Engineer: The target is ribonuclease VapC from a Caldilineaceae bacterium: MADSRICVDTDIVVDYLQGKHDAFINAILRFDACITSITLFELESVATLTTRQTQLLYQVYLAVNTLPFDDEAARHTARIMKEHRANERQLGLNDALVAGICVAAQVPLLTRKVRSFRYVEDLQVITPEDLAEI

The starting antibody Fv, with its heavy chain (HC) and light chain (LC) each numbered sequentially, is: VH: EVQLQQSGAELVKPGASVKLSCTASGFTFTFYAMHWVKQRPEQGLEWIGRIVPMKDDTKYDPKFQGKATITADTSSNSAYLQLSSLTSEDTAVYYCSRQDIGRALEYWGQGTLVTVSA VL: DIQMTQSPSSLSASLGGKVTITCKASQDINERLAWYQHKPGKGPRLLIHYADVLRPGIPSRFSGSGSGRDYSFSISNLEPEDIATYYCLQYYGLMTFGGGTKLEIK

The two are predicted to dock like this:
Amino acid sequence: MADSRICVDTDIVVDYLQGKHDAFINAILRFDACITSITLFELESVATLTTRQTQLLYQVYLAVNTLPFDDEAARHTARIMKEHRANERQLGLNDALVAGICVAAQVPLLTRKVRSFRYVEDLQVITPEDLAEI
Amino acid sequence: EVQLQQSGAELVKPGASVKLSCTASGFTFTFYAMHWVKQRPEQGLEWIGRIVPMKDDTKYDPKFQGKATITADTSSNSAYLQLSSLTSEDTAVYYCSRQDIGRALEYWGQGTLVTVSA
Amino acid sequence: DIQMTQSPSSLSASLGGKVTITCKASQDINERLAWYQHKPGKGPRLLIHYADVLRPGIPSRFSGSGSGRDYSFSISNLEPEDIATYYCLQYYGLMTFGGGTKLEIK
């Protein structure tokens, strides 16, 4: 099988922790699911989780691999940010880092935030609705 | 660079069937669909349907249900469009296109002319 | 089944001028709207996707805008090479092309 990895953005994991399970469950059951190290940082930074949400998050970490922010990811992040500035387009730093990691790993991103990533030309963005079509 | 190569022009009789092929090279992503589009000069572009090869899942515009059958062969990176019970209304250029899921139809073949003539 | 109403069906404009083409969807398509240029003998060329994002290599005189159900496409500083038929495409659901707009330059 060719590479079937899909990278799950923070918003999809948060949906899962809040009982909106379908997108995350489909990702881990049908694909080789990943998160970025930035998503790991964001999830670990959540101030309050219930006991149940903490258990669910532990299950997430068991189910996925974490993509690193390495030298290649840094170069892509820098390029993406320069392209956005040159065209007077905004992209938040964490989103730029996530995009850079996914581009470096050549992995599509599962997220609801299409508008955040629409100008990242070499990133395939997949929504939960798109995932249902696969 | 994704490139799509379509099979050659077809001249066929009414009532026959024809099978067109589209072969892709230069893949960059795993999550894609292959689409077929009909072009007639006076009718513009019409979406026929698509296949998601990973799932072997097809969907069609209702106007082409029963007329068109889309298949794929992942081992050869090919998609096929079969048109049945041909009439003069089927005379058109047929394009294949590759969609990276979540995006628009970005990559297009050169088109295949099908002419239905008695 | 999402329907796309594209207008006008044809238009004629002068070199250096500006034209605007519209597409209206039968429902909210969440900016999943693309614009294509189609010339005889060639496959369609993607100009814009996500309603307003220019593809690499497409001149900045092409632009798109819109949200919800209502979308616009404009060409400024018209050049002879812009003679073509233009189509919108919704890709939110099962894909649907607009009826097309034939552009002539007088």

Analyst: Every structure and binding outcome here is a prediction, with no experimental measurement behind it.

Engineer: Rate HC D100G: is it predicted to help, hurt or be neutral?

Analyst: It hurts badly, and the design cannot be placed reliably on the target. HC Asp100, in CDR-H3, only grazes target Gln124, so contacts explain little. Glycine may make the loop too flexible.

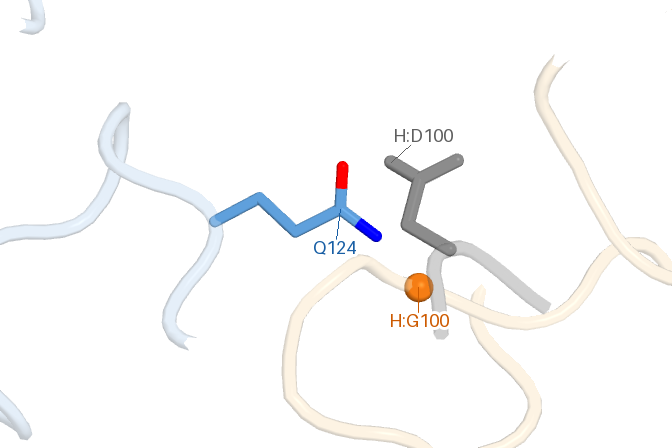
HC D100G overlaid on the starting pose near target Gln124, with the old side chain gray, the new orange and target residues blue. Each close-up shows one of several predicted models, with close polar atoms joined by dashes; only those that persist from model to model count as bonds in the text.

Engineer: Does predicted binding survive HC I101Y + LC R32N intact?

Analyst: No, it weakens sharply, leaving no dependable pose. HC Ile101 lies against target Asp130 and Ile134, and its backbone hydrogen-bonds to target Gln124. LC Arg32, in CDR-L1, forms a salt bridge with that same aspartate. Tyrosine may be too bulky and asparagine lacks the charge, so either could be responsible.

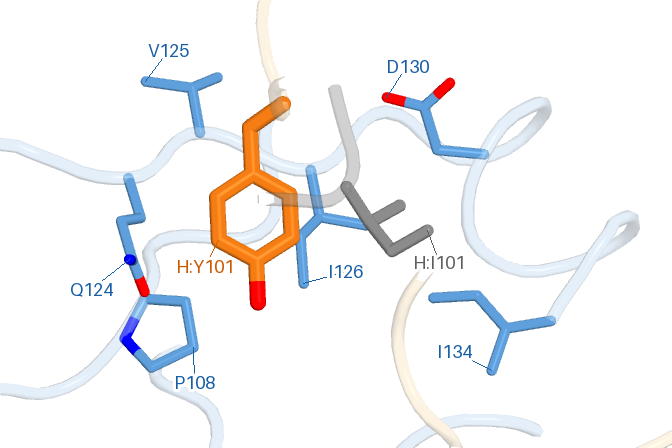
HC I101Y among target Gln124, Ile126, Asp130 and Ile134.

Engineer: Would HC F31S + HC R50S be expected to bind less well than the incumbent, our best design so far?

Analyst: Yes, far less well, with no trustworthy placement. HC Phe31, in CDR-H1, nestles among target Ser4, Ile6, Phe31, Pro108, Ile126 and Ile134, a mostly hydrophobic patch. HC Arg50, in CDR-H2, pairs with target Glu133. The serines remove both a ring and a charge, and their effects can't be separated.

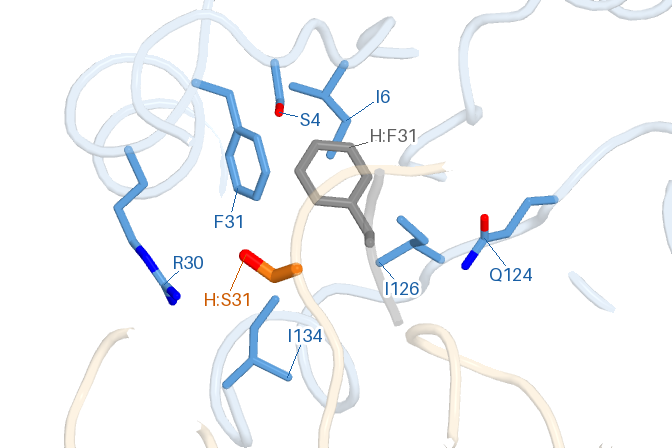
HC F31S beside target Ile6, Phe31, Ile126 and Ile134.

Engineer: What's HC R50Y + HC I101T likely to do to binding?

Analyst: Likely diminish it greatly; the pose becomes uncertain. Tyrosine cannot reproduce HC Arg50's salt bridge to target Glu133, while threonine offers target Ile134 less hydrophobic surface than HC Ile101 does. Either loss might matter.

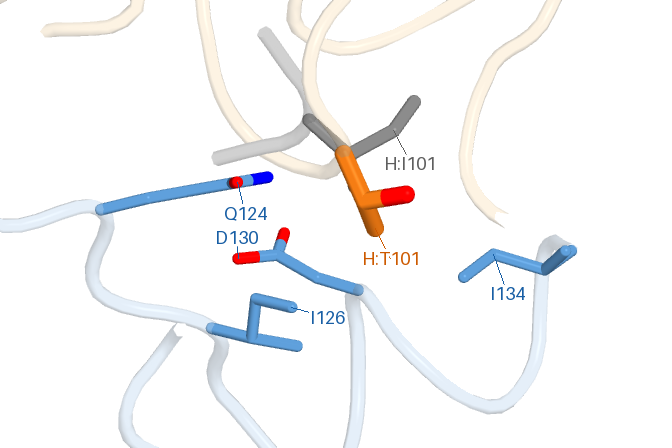
HC I101T with target Gln124, Ile126, Asp130 and Ile134.

Engineer: How does HC G102M rate in the predictions?

Analyst: It hurts severely, with no credible complex emerging. HC Gly102, in CDR-H3, just brushes target Val125 and Asp130. I infer that a side chain has no room there, or that the loop needs a backbone shape that favors glycine.

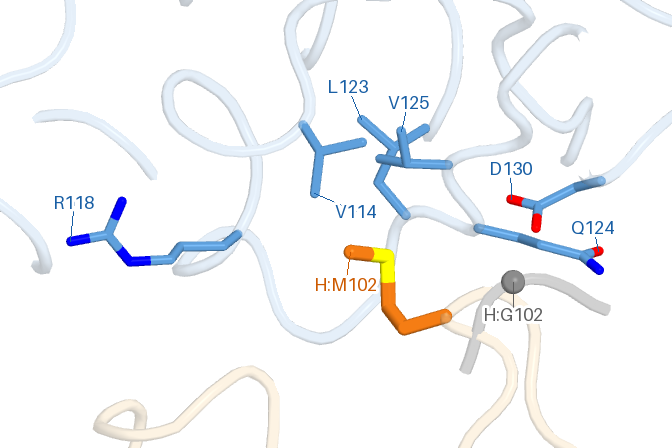
HC G102M overlaid on the incumbent's pose near target Val125 and Asp130.

Engineer: Does modelled binding come through HC F31D intact?

Analyst: No, it falls steeply and the placement is unreliable. This replacement isolates HC Phe31. Aspartate removes the ring and brings a charge to the target's hydrophobic patch, where shedding its water would probably be costly.

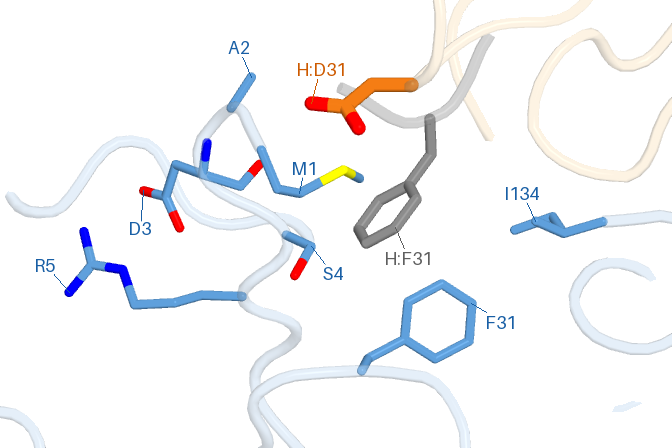
HC F31D overlaid on the incumbent's pose near target Ser4, Phe31 and Ile134.

Engineer: Would HC A33G + HC K55R be predicted to bind less well than the incumbent?

Analyst: No, it would bind better, and it becomes the incumbent. HC position 33, in CDR-H1, makes no lasting target contact either way. HC Lys55, in CDR-H2, rests on target Ile134 and hydrogen-bonds to its backbone. Arginine instead hydrogen-bonds to the backbone of target Arg30 and lies against that residue and target Phe31, though like charges remain close. HC Ile101 loses contact with target Asp130. Arginine's reach may help, but neither replacement is tested alone.

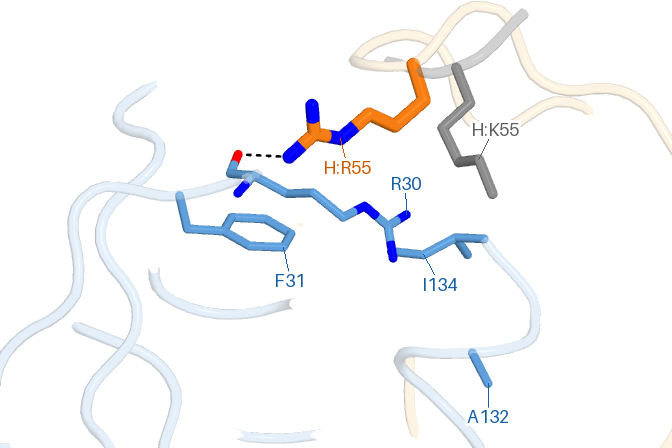
HC K55R with target Arg30, Phe31, Ala132 and Ile134.

Engineer: What's the likely effect of HC D57P + HC G102T on binding?

Analyst: Likely a large loss, with no settled pose. HC Asp57, in CDR-H2, only skims target Glu133 and Ile134, but proline could distort its loop. Threonine displaces HC Gly102, where methionine alone is already damaging, so that change may suffice.

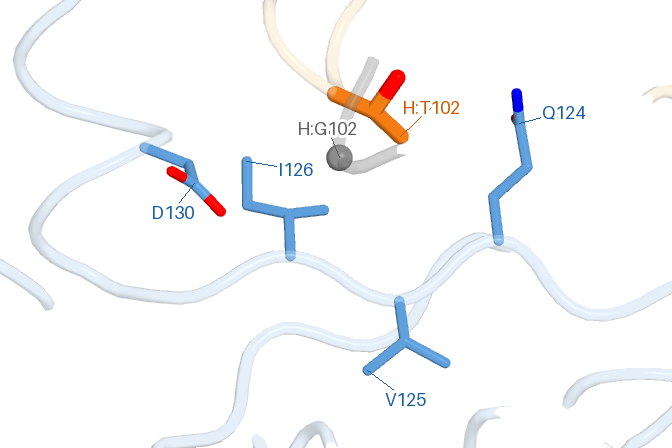
HC G102T near target Gln124, Val125, Ile126 and Asp130.

Engineer: Rate HC D57F by itself: helps, hurts or neutral?

Analyst: It helps predicted binding and is carried forward. Where aspartate hardly reaches target Glu133, phenylalanine lies against it. The gain plausibly comes from covering more of that helical residue while removing a neighboring negative charge.

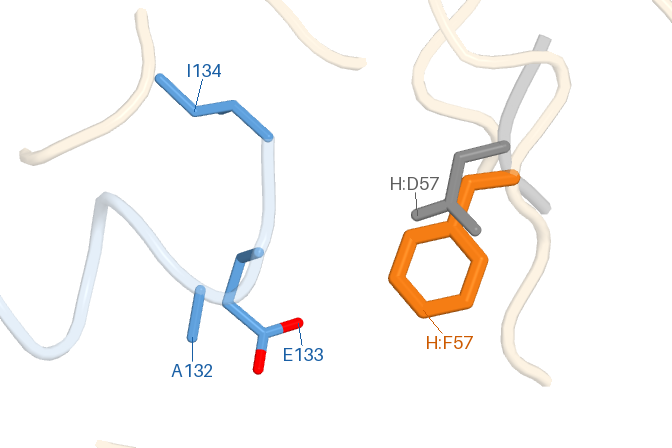
HC D57F beside target Ala132, Glu133 and Ile134.

Engineer: Does predicted binding hold up under HC F31A + HC R55P?

Analyst: No, it weakens drastically, and no convincing pose remains. Alanine cannot fill the hydrophobic patch as HC Phe31 does. In the current incumbent, HC Arg55 leans on target Ile134 and hydrogen-bonds to the backbones of target Ala132 and Ile134, bonds proline cannot supply. Both changes are suspect.

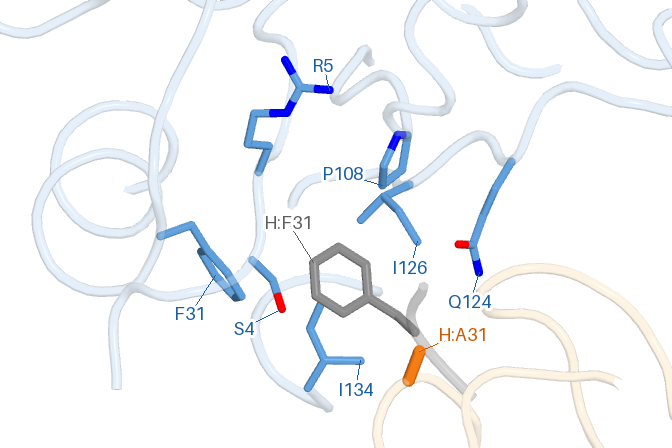
HC F31A overlaid on the incumbent's pose near target Phe31, Pro108, Ile126 and Ile134.

Engineer: Would HC R55S + HC G102D be expected to trail the incumbent?

Analyst: Yes, by a wide margin, with the placement in doubt. Serine is probably too short to reach the target's C-terminus as HC Arg55 does. Aspartate at HC position 102 again displaces glycine and puts an acid near target Asp130. The blame can't be divided.

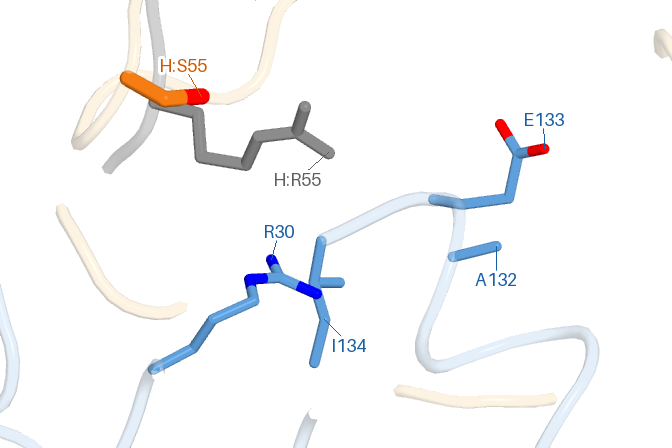
HC R55S overlaid on the incumbent's pose near target Arg30, Ala132 and Ile134.

Engineer: What's HC F57Y likely to do to binding?

Analyst: Likely nothing, so the incumbent stays. Tyrosine rests against target Glu133 just as phenylalanine does. The ring appears to be what counts, and the hydroxyl brings no evident benefit.

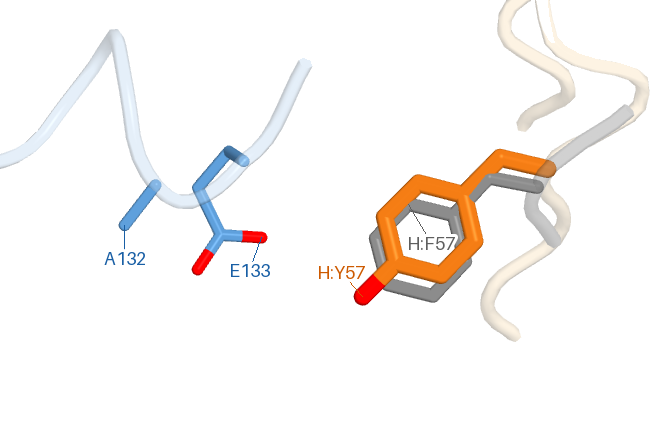
HC F57Y beside target Ala132 and Glu133.

Engineer: What rating do the predictions give HC F27I + LC R55K?

Analyst: Neutral, and neither is kept. HC Phe27, in CDR-H1, has only a glancing contact with target Gln106, which isoleucine gives up. In CDR-L2, lysine preserves LC Arg55's salt bridge to target Glu121, suggesting that either positive side chain serves.

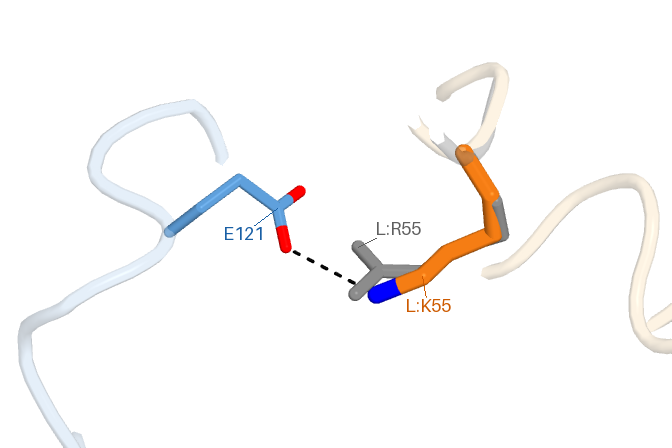
LC R55K with target Glu121.

Engineer: Does computed binding survive HC F29S + LC Y50R intact?

Analyst: No, it weakens, and the incumbent stands. HC Phe29, in CDR-H1, covers target Asp122, Leu123 and Gln124; serine trades that for a hydrogen bond to Gln124. LC Tyr50, in CDR-L2, sits against target Val114 and Arg118, but arginine keeps only the valine, perhaps repelled by the like charge.

Elsewhere, HC Thr30 gains a hydrogen bond to target Ser4, HC Phe31 reaches target Arg5, and HC Val52 meets target Ile134. However, HC Ile101 loses target Ile126, and LC Arg55 loses its salt bridge to target Glu121.

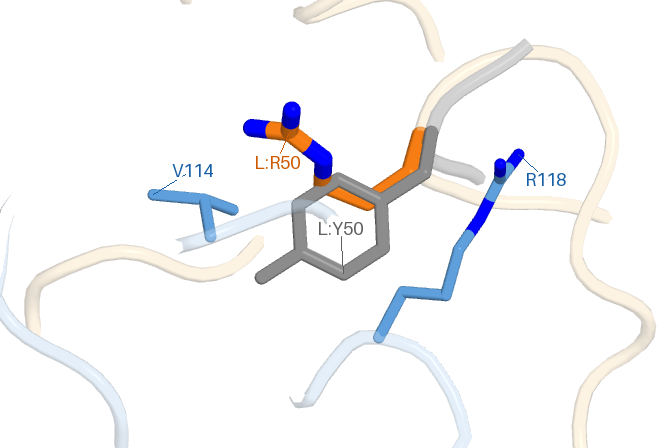
LC Y50R beside target Val114 and Arg118.

Engineer: Would HC I101G + HC G102F be predicted to bind less well than the incumbent?

Analyst: Yes, much less well, without a reliable pose. Glycine removes the HC Ile101 side chain that contacts target Ile126 and Ile134, while phenylalanine adds bulk at HC position 102. Moving the hydrophobic group one place along evidently does not compensate.

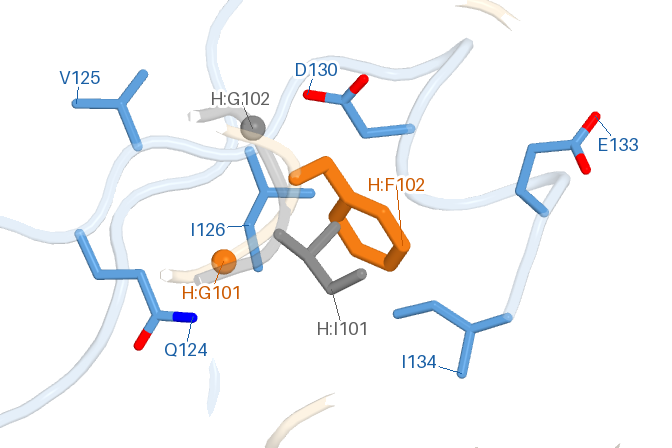
HC I101G + HC G102F near target Gln124, Val125, Ile126, Asp130 and Ile134.

Engineer: What's HC F29S + HC D100E likely to do to binding?

Analyst: Likely enhance it, and both replacements enter the incumbent. Serine gives up HC Phe29's broad contact and only grazes target Gln124, as does the acid at HC position 100 before and after. HC Thr30 again bonds to target Ser4, and HC Val52 meets target Ile134. HC Arg50 swaps its salt bridge with target Glu133 for a hydrogen bond to that residue's backbone, and HC Arg55 loses its bond to target Ala132.

These shifts don't clearly explain the gain or credit either replacement. They come with serine present, though, which makes LC Y50R the likelier culprit in the earlier pairing.

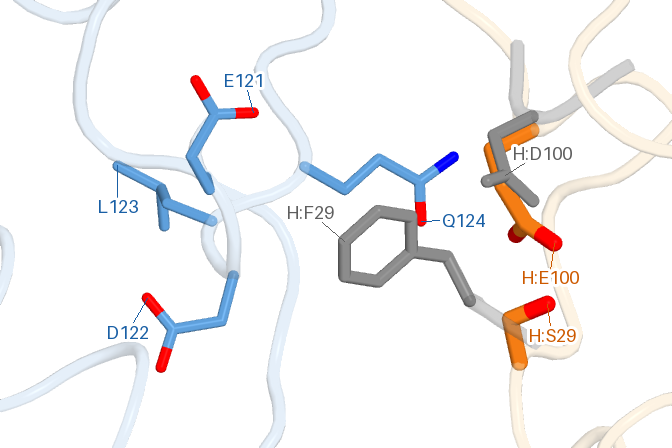
HC F29S + HC D100E near target Asp122, Leu123 and Gln124.

Engineer: Rate HC K59G: predicted to help, hurt or be neutral?

Analyst: Neutral, so the incumbent is retained. HC Lys59, in CDR-H2, forms a salt bridge with target Glu133, whereas glycine has no persistent contact. LC Glu31 picks up a salt bridge with target Arg115, which may offset the loss, or the lysine may simply contribute little.

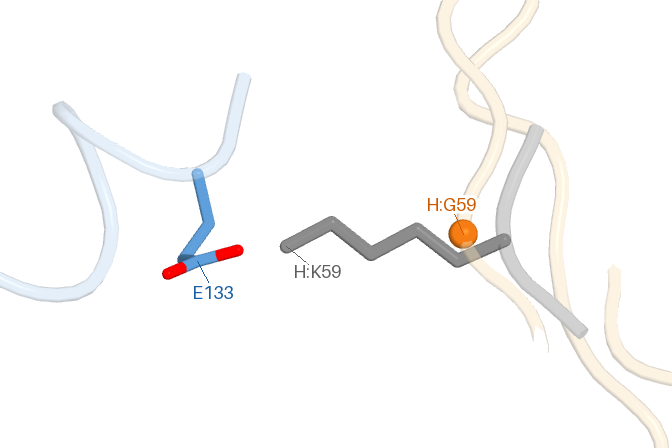
HC K59G near target Glu133.

Engineer: Which design is best overall?

Analyst: The one carrying HC F29S + HC A33G + HC K55R + HC D57F + HC D100E. It is predicted to bind far better than the start, with a confidently modelled interface: VH: EVQLQQSGAELVKPGASVKLSCTASGFTSTFYGMHWVKQRPEQGLEWIGRIVPMRDFTKYDPKFQGKATITADTSSNSAYLQLSSLTSEDTAVYYCSRQEIGRALEYWGQGTLVTVSA VL: DIQMTQSPSSLSASLGGKVTITCKASQDINERLAWYQHKPGKGPRLLIHYADVLRPGIPSRFSGSGSGRDYSFSISNLEPEDIATYYCLQYYGLMTFGGGTKLEIK

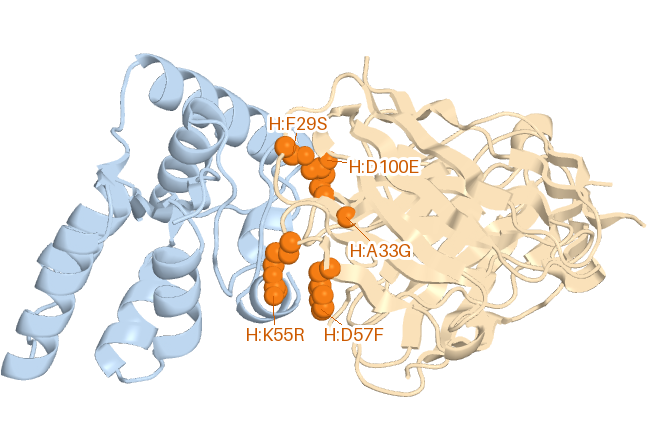
The whole final complex, with the target pale blue, the binder pale orange and side chains that differ from the start as orange spheres.

Engineer: What does this target want from a binder?

Analyst: The predictions favor phenylalanine at HC position 31, filling the target's hydrophobic patch, and isoleucine at HC 101 against target Ile134. Both backbones hydrogen-bond to target Gln124. They also favor glycine at HC 102, an acid at HC 100, an aromatic ring at HC 57 against target Glu133, and arginine at HC 55 reaching the target's C-terminus.

Around that core, the best model has HC Arg50 at target Glu133, LC Arg32 at target Asp130, arginine at LC 55 (or equally lysine) at target Glu121, and LC Tyr50 and LC Asp52 at target Arg118, though none is tested alone. HC Lys59 looks dispensable.

The predictions argue against small or charged residues at HC 31, glycine at HC 100 and any tested side chain at HC 102. Less certainly, since the evidence comes from paired replacements, they disfavor changing HC Ile101, putting proline in CDR-H2 and placing a positive charge at LC 50.